Designing a minibinder against L-rhamnose mutarotase

How can a small helical protein grip a surface where nonpolar side chains and prolines lie among amides and charges of both signs? It must cover the oily patches without stranding polar groups away from water. That is the problem posed by this site on L-rhamnose mutarotase from Paraburkholderia xenovorans. All structures here are modelled, and every effect on binding is a prediction, not a measurement.

Target sequence: METIAFRMVLNPGMREEYERRHAQIWPELVDALHNAGVRDYRIFFDPDSHHLFAMLTRHNHHTMNELPQLDVMRKWWDYMADIMQTAADHTPLQQPLEPVFHLNSLS

Starting binder: SEKGYKLFYKYANIAYKLALEGDYDGALRVLEAVRKNPSIFNSFSEDKRKQLFQLLVELEKIRDKYRRAGIDPRKVKDDHAVATLFFYI

Predicted structure:
Amino acid sequence: METIAFRMVLNPGMREEYERRHAQIWPELVDALHNAGVRDYRIFFDPDSHHLFAMLTRHNHHTMNELPQLDVMRKWWDYMADIMQTAADHTPLQQPLEPVFHLNSLS
Amino acid sequence: SEKGYKLFYKYANIAYKLALEGDYDGALRVLEAVRKNPSIFNSFSEDKRKQLFQLLVELEKIRDKYRRAGIDPRKVKDDHAVATLFFYI
Repeated sequence: METIAFRMVLNPGMREEYERRHAQIWPELVDALHNAGVRDYRIFFDPDSHHLFAMLTRHNHHTMNELPQLDVMRKWWDYMADIMQTAADHTPLQQPLEPVFHLNSLS
Repeated sequence: SEKGYKLFYKYANIAYKLALEGDYDGALRVLEAVRKNPSIFNSFSEDKRKQLFQLLVELEKIRDKYRRAGIDPRKVKDDHAVATLFFYI
């Protein structure tokens, strides 16, 4: 298992809508994420910057690199594009975050 | 274009698999060949062309880091920098 983190940008005023859409996340998208090896996936919102900080765990042999080619993933990005910052093809603008500390790196 | 979108991820995934094996020179060669092929490169959206240049820069940084350290990158499996470079959702 490995952990990655990245930052996205929510449009101003869209926190409640972002929460509502994820509360109704499509079962097919959940299946696609699990099948790609995604596990503990958490998103945190900073109300000062409107940044969304995502952190997830995934299998070391995950296939997340193939998700952009799935129709359900592209449809989800199309659906979310009106409330967040995206590229022209609706992929979310993202900034990878580098790990700097892990207290419980247990053997 | 839709064809450009599919071609971008096709070659990005080839480079990703090479980088996971520690073959950063191979990953760079694949992506440089794509950048230098106008029929492929010009089919990419502007955002994907920018992402390609970012991948080239970041892969070169990683390769040079291991070269300076005298570390064989094929012995550094599960490199988080590689995993982060090729996928954002």

Initially, the binder's first helix lies against target His62, Asn65, Pro68, Gln69 and Arg74. Its fourth helix meets the loop around target Asp89, while its sixth helix and tail reach target Met64, Gln94 and Pro96. Each mutant carries substitutions in the incumbent, the best binder so far.

1. Q: What happens with asparagine in place of both Tyr16 and His80?

A: Predicted binding is probably weaker, and the incumbent stays. Binder Tyr16 hydrogen-bonds to target His62 and rests against Asn65, whereas binder His80 only grazes the target. Asparagine may be too short to stand in for tyrosine, but the mutant cannot be placed reliably.

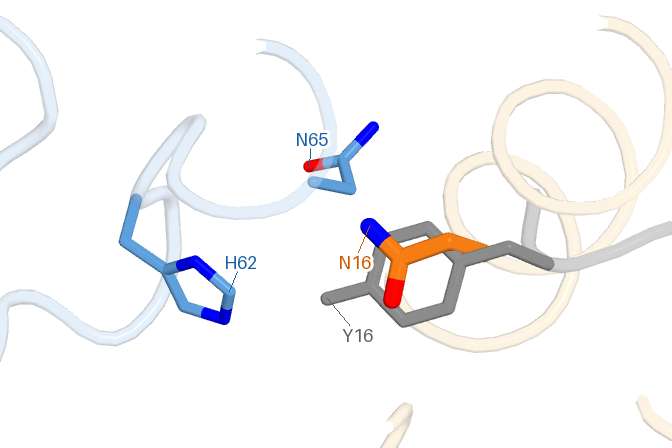
Asparagine (orange) in place of Tyr16 (gray), with target His62 and Asn65 (blue). In every panel, a dashed line is a polar contact in that particular model; only those that persist from model to model count as bonds in the text.

2. Q: What about arginine in place of both Gln51 and Leu56, with phenylalanine in place of Thr84?

A: Predicted affinity rises, and all three carry forward. Neither arginine, both in the fourth helix, makes a lasting contact. Phe84 meets target Pro96 as threonine does, perhaps covering it better, though its share is not isolated. Binder Tyr5 gains packing against target Asp89, and binder Phe87 a backbone hydrogen bond to target Gln94, while binder Asp47 loses its bond to target Ala88.

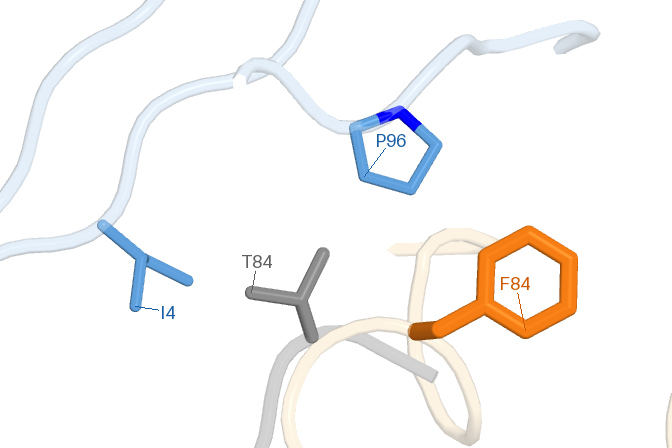
Phenylalanine in place of Thr84, with target Ile4 and Pro96.

3. Q: How does glutamine in place of Tyr16 fare, with asparagine in place of Tyr88?

A: Predicted affinity falls sharply, and no dependable arrangement emerges. The incumbent's Tyr16 engages target His62 and Asn65, and its Tyr88 leans on target Thr91. Smaller amides presumably cannot replace those broad rings.

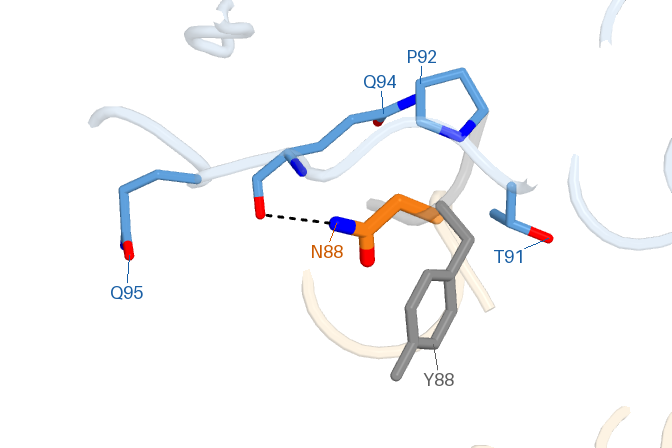
Asparagine in place of Tyr88, with target Thr91, Pro92 and Gln94.

4. Q: What follows from lysine in place of Glu21, valine in place of Leu31, alanine in place of Asp47 and proline in place of Tyr88?

A: Predicted binding is weaker, with the new contacts uncertain. Binder positions 21 and 31 have no stable contacts to lose. Removing binder Asp47 might ease repulsion from target Asp89, but proline removes the ring against target Thr91 and may distort the sixth helix.

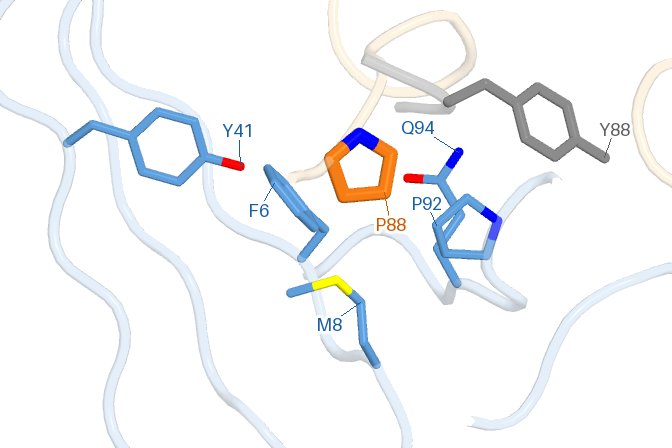
Proline in place of Tyr88, old binder overlaid on the new pose, with target Phe6, Tyr41 and Gln94.

5. Q: And lysine in place of His80, with valine in place of Phe86?

A: Predicted affinity is essentially unchanged, so the incumbent stays. Lys80 gives up packing against target Glu98, while Val86 settles against target Asn65. The binder shifts, and gains such as a salt bridge from its Lys17 to target Glu66 seem to offset lost hydrogen bonds to target His62 and Gln94.

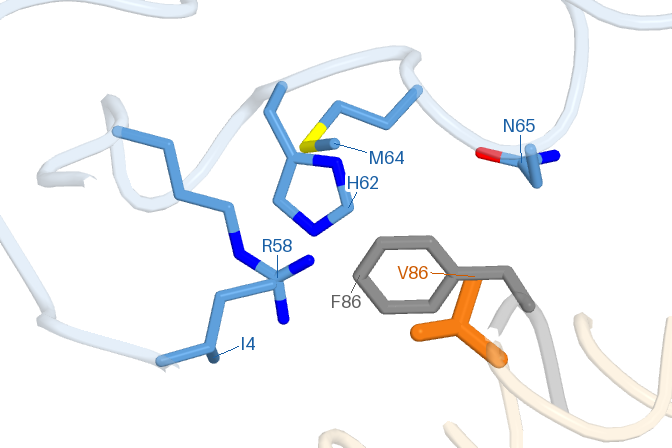
Valine in place of Phe86, with target Met64 and Asn65.

6. Q: What comes of aspartate in place of Tyr5, valine in place of Phe84 and tryptophan in place of Ile89?

A: The set is predicted to impair binding severely, leaving no trustworthy placement. Binder Tyr5 hydrogen-bonds to the backbone of target Pro68 and lies against Arg74 and Asp89. Binder Phe84 covers target Pro96, and the terminal Ile89 fits against target Met64 and Leu67. Shrinking the first two or enlarging the third could each spoil the fit.

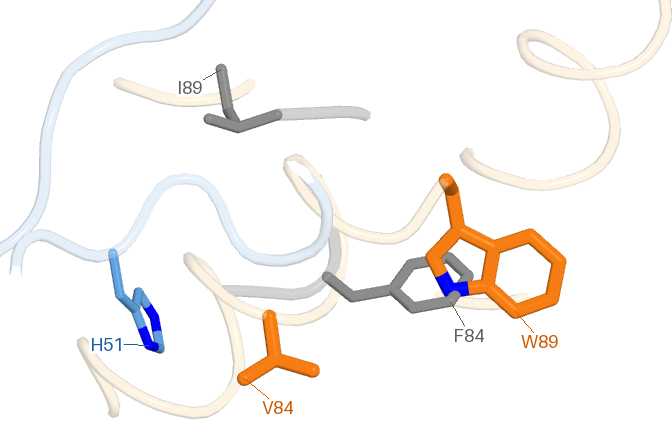
Tryptophan in place of Ile89 and valine in place of Phe84, old binder overlaid, with target His51.

7. Q: What if we have leucine in place of Phe86 and arginine in place of Phe87?

A: Predicted binding is far weaker, and the geometry is unresolved. Binder Phe86 only brushes the target, but Phe87 has both packing and a backbone hydrogen bond with target Gln94. Arginine keeps that backbone, so the cost may lie in exchanging a ring for a charge.

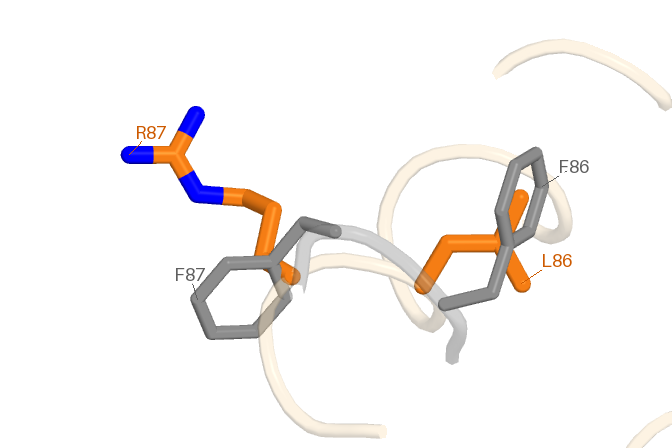
Arginine in place of Phe87 and leucine in place of Phe86, old binder overlaid.

8. Q: How about asparagine in place of Asp47, phenylalanine in place of Tyr88 and glutamine in place of Ile89?

A: Predicted affinity falls steeply, with no credible docking. Although a like charge near target Asp89 disappears and position 88 keeps a ring, polar glutamine probably suits target Met64 and Leu67 less well than isoleucine does.

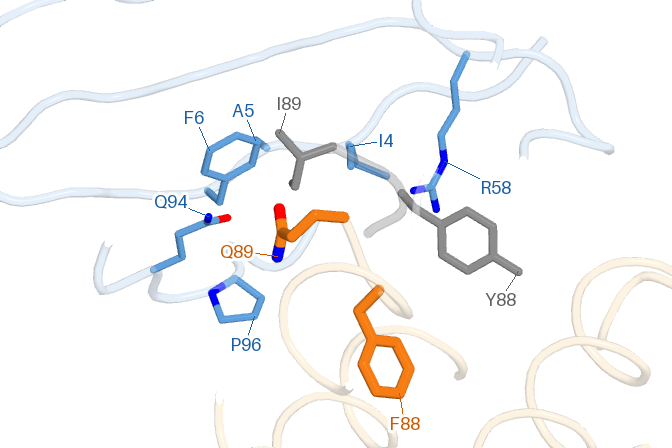
Glutamine in place of Ile89 and phenylalanine in place of Tyr88, old binder overlaid, with target Phe6, Gln94 and Pro96.

9. Q: What does tryptophan in place of Glu2 do, alongside glutamine in place of Lys48?

A: Together they are predicted to impair binding greatly. The incumbent has salt bridges from its Glu2 to target Arg74 and from its Lys48 to target Asp89. Neutral side chains can form neither, which may explain why the mutant finds no clear position.

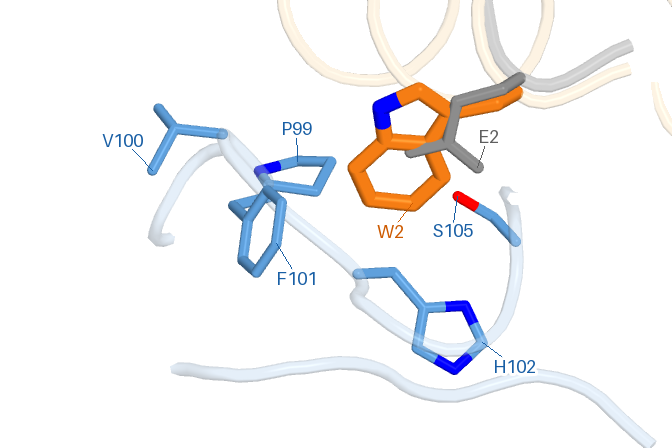
Tryptophan in place of Glu2, old binder overlaid, with target Pro99, Phe101 and His102.

10. Q: What results from glutamate in place of Lys3, proline in place of Phe86 and phenylalanine in place of Tyr88?

A: Predicted binding is slightly weaker. Binder position 3 stays out of steady contact, and 86 remains marginal. As the binder shifts, its ring at 88 moves from target Thr91 to Ile4 and Pro96. Lost contacts, binder Tyr5 packing with target Pro68 and binder Phe87 with target Gln94, may just outweigh gains that include a salt bridge to target Glu66.

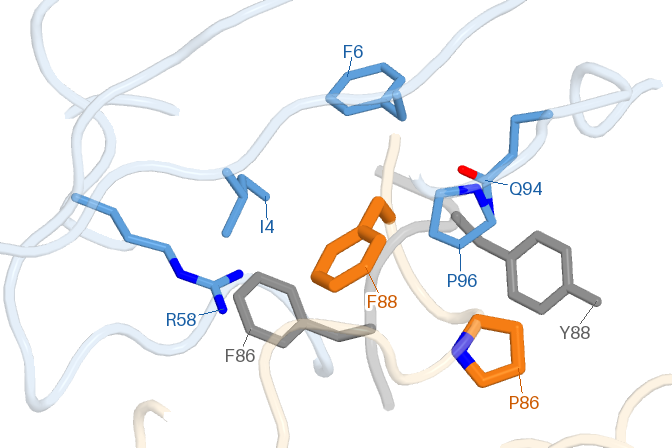
Phenylalanine in place of Tyr88 and proline in place of Phe86, old binder overlaid, with target Ile4, Gln94 and Pro96.

11. Q: And tyrosine in place of Asn13, with asparagine in place of Lys48?

A: Predicted affinity falls, and the new interface is undefined. Binder Asn13 hydrogen-bonds to both backbone and side chain of target Asn65, which bulky tyrosine is unlikely to reproduce. Losing the salt bridge to target Asp89 could matter too.

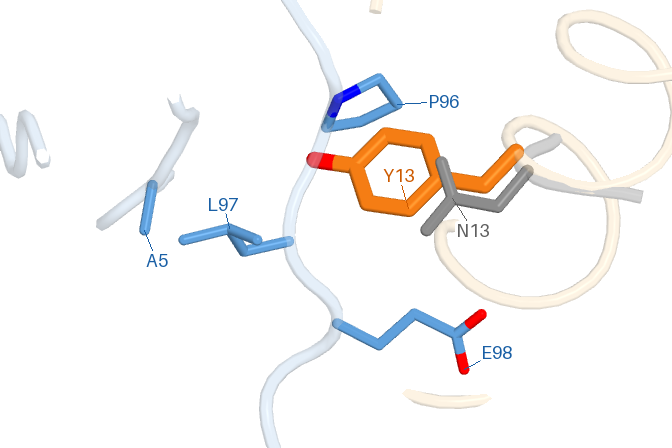
Tyrosine in place of Asn13, old binder overlaid, with target Pro96, Leu97 and Glu98.

12. Q: What about leucine in place of Tyr16 and serine in place of Ile89?

A: Predicted binding is much weaker, without a reliable model of the complex. Leucine's side chain cannot hydrogen-bond to target His62, and serine offers target Met64 and Leu67 little nonpolar surface. Either loss might be responsible.

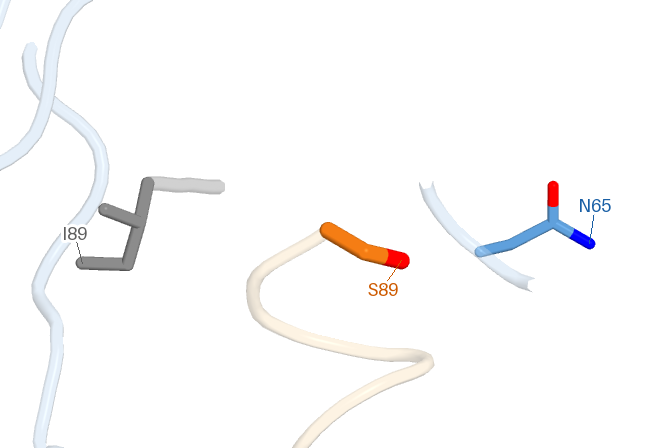
Serine in place of Ile89, old binder overlaid, with target Asn65.

13. Q: What happens with lysine in place of both Glu21 and Gln54, valine in place of Leu31 and tryptophan in place of Tyr88?

A: Predicted affinity rises slightly, and all four enter the incumbent. Only position 88 holds steady contacts, trading target Thr91 for Gln94 and Pro96, where the wider ring plausibly fits well. Binder Phe84 also reaches target Pro99, although binder Phe87 loses its backbone bond to target Gln94.

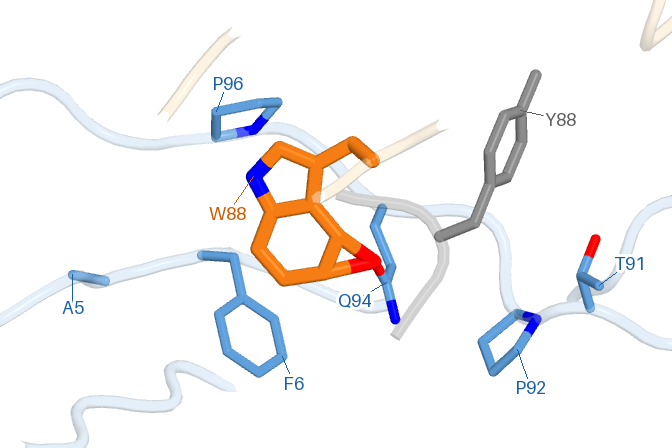
Tryptophan in place of Tyr88, with target Thr91, Gln94 and Pro96.

14. Q: How does leucine in place of Phe87 fare, with phenylalanine in place of Trp88?

A: The pair is predicted to impair binding. Leu87 keeps target Ile4 and Phe6, swaps Met64 for Pro96 and regains the backbone bond to Gln94. Binder Phe88 leaves target Gln94 and Pro96 for Asn65 and Pro68. The larger side chains may fill this surface better.

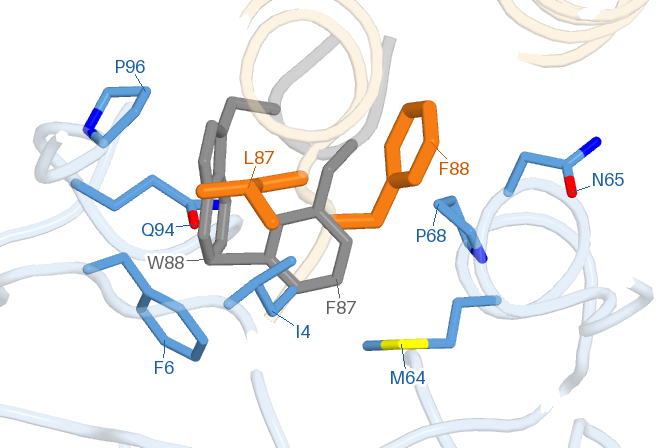
Leucine in place of Phe87 and phenylalanine in place of Trp88, with target Ile4, Phe6, Asn65 and Pro96.

15. Q: What of glutamine in place of Glu2, tyrosine in place of Phe84 and isoleucine in place of Phe87?

A: Predicted affinity falls a long way, and placement becomes doubtful. Glutamine removes the charge paired with target Arg74. Tyrosine adds a hydroxyl to a ring lying against target Ile4, Pro96 and Pro99, and isoleucine removes the ring against target Ile4, Phe6 and Met64. Any of these could contribute.

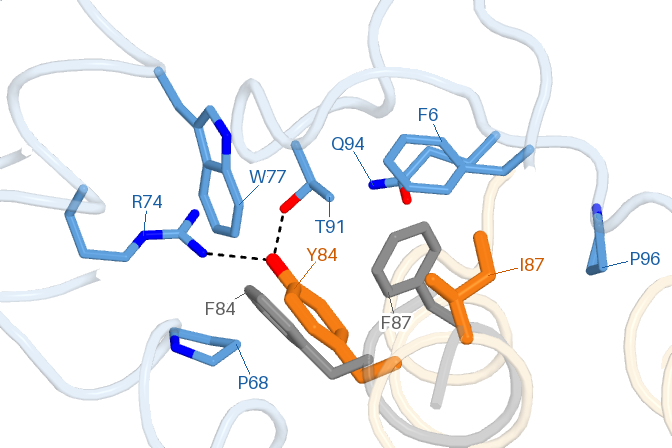
Tyrosine in place of Phe84 and isoleucine in place of Phe87, old binder overlaid, with target Phe6, Gln94 and Pro96.

16. Q: What follows from serine in place of Gly4, arginine in place of Tyr5 and phenylalanine in place of Trp88?

A: Predicted binding is far weaker, with no settled orientation. Binder Gly4 has no lasting contact, but arginine at 5 forfeits the ring against target Pro68 and may repel target Arg74. The smaller ring at 88 may also cover target Pro96 less well.

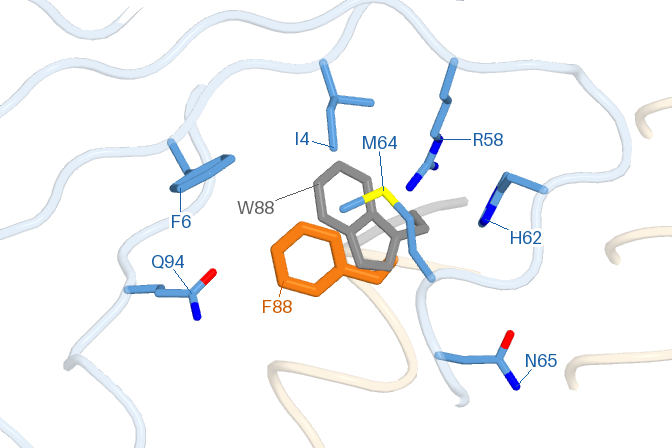
Phenylalanine in place of Trp88, old binder overlaid, with target Met64, Asn65 and Gln94.

17. Q: And phenylalanine in place of Tyr24, with glutamate in place of the binder's own Arg74?

A: This pair is predicted to improve binding, and both are kept. Neither position, in the second and fifth helices respectively, touches the target steadily before or after. Binder Phe86 now nestles against target Ile4, Met64 and Asn65, but the contacts do not explain how the substitutions bring this about.

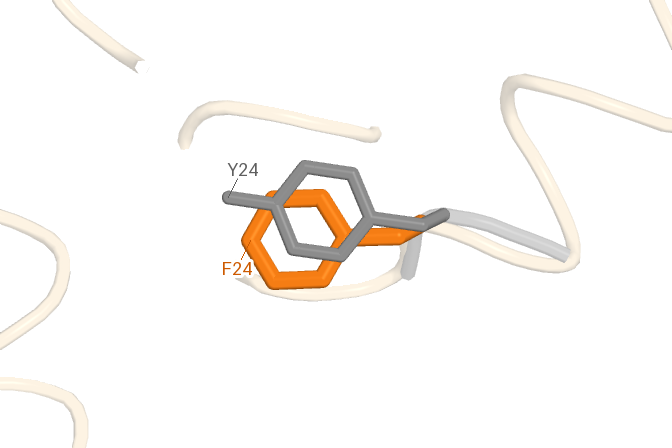
Phenylalanine in place of Tyr24, with no target residue near enough to draw.

Mutant 17 is the best design overall, combining its substitutions with those of mutants 2 and 13. Its predicted binding is far stronger than the starting binder's, and its modelled interface is moderately confident.

Final binder: SEKGYKLFYKYANIAYKLALKGDFDGALRVVEAVRKNPSIFNSFSEDKRKRLFKLRVELEKIRDKYRRAGIDPEKVKDDHAVAFLFFWI

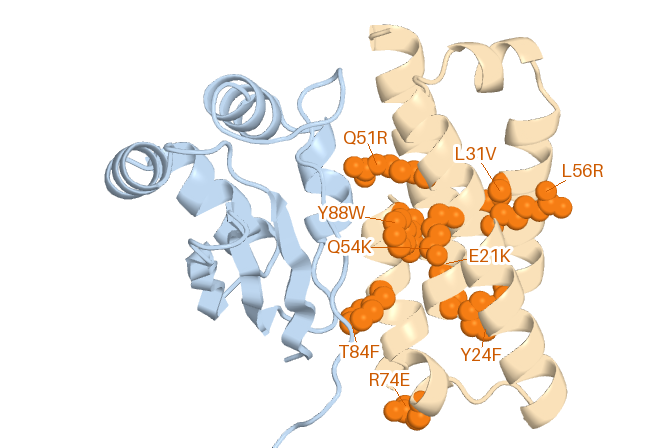
The final complex, with the target pale blue, the binder pale orange and side chains that differ from the start as orange spheres.

What, then, does this target want? The predictions favor aromatic rings in the binder's sixth helix: phenylalanine at 84, 86 and 87 and tryptophan at 88, spread over target Ile4, Phe6, Met64, Pro96 and Pro99. Position 86 seems the most tolerant. They also favor keeping a nonpolar isoleucine at binder position 89, although its earlier contacts are not evident in the final model.

Along the first helix, they favor tyrosine at 5 against target Pro68, asparagine at 13 for target Asn65 and tyrosine at 16 for target His62. Binder Tyr9 adds packing but is untested. Complementary charges complete the interface: binder Glu2 with target Arg74, binder Lys48 with target Asp89, and the untested binder Lys17 with target Glu66.

Because the substitutions come in groups, each preference is an inference. Taken together, the predictions argue against neutralizing binder positions 2 and 48, trading interface rings for small polar or charged side chains, and putting proline in the sixth helix.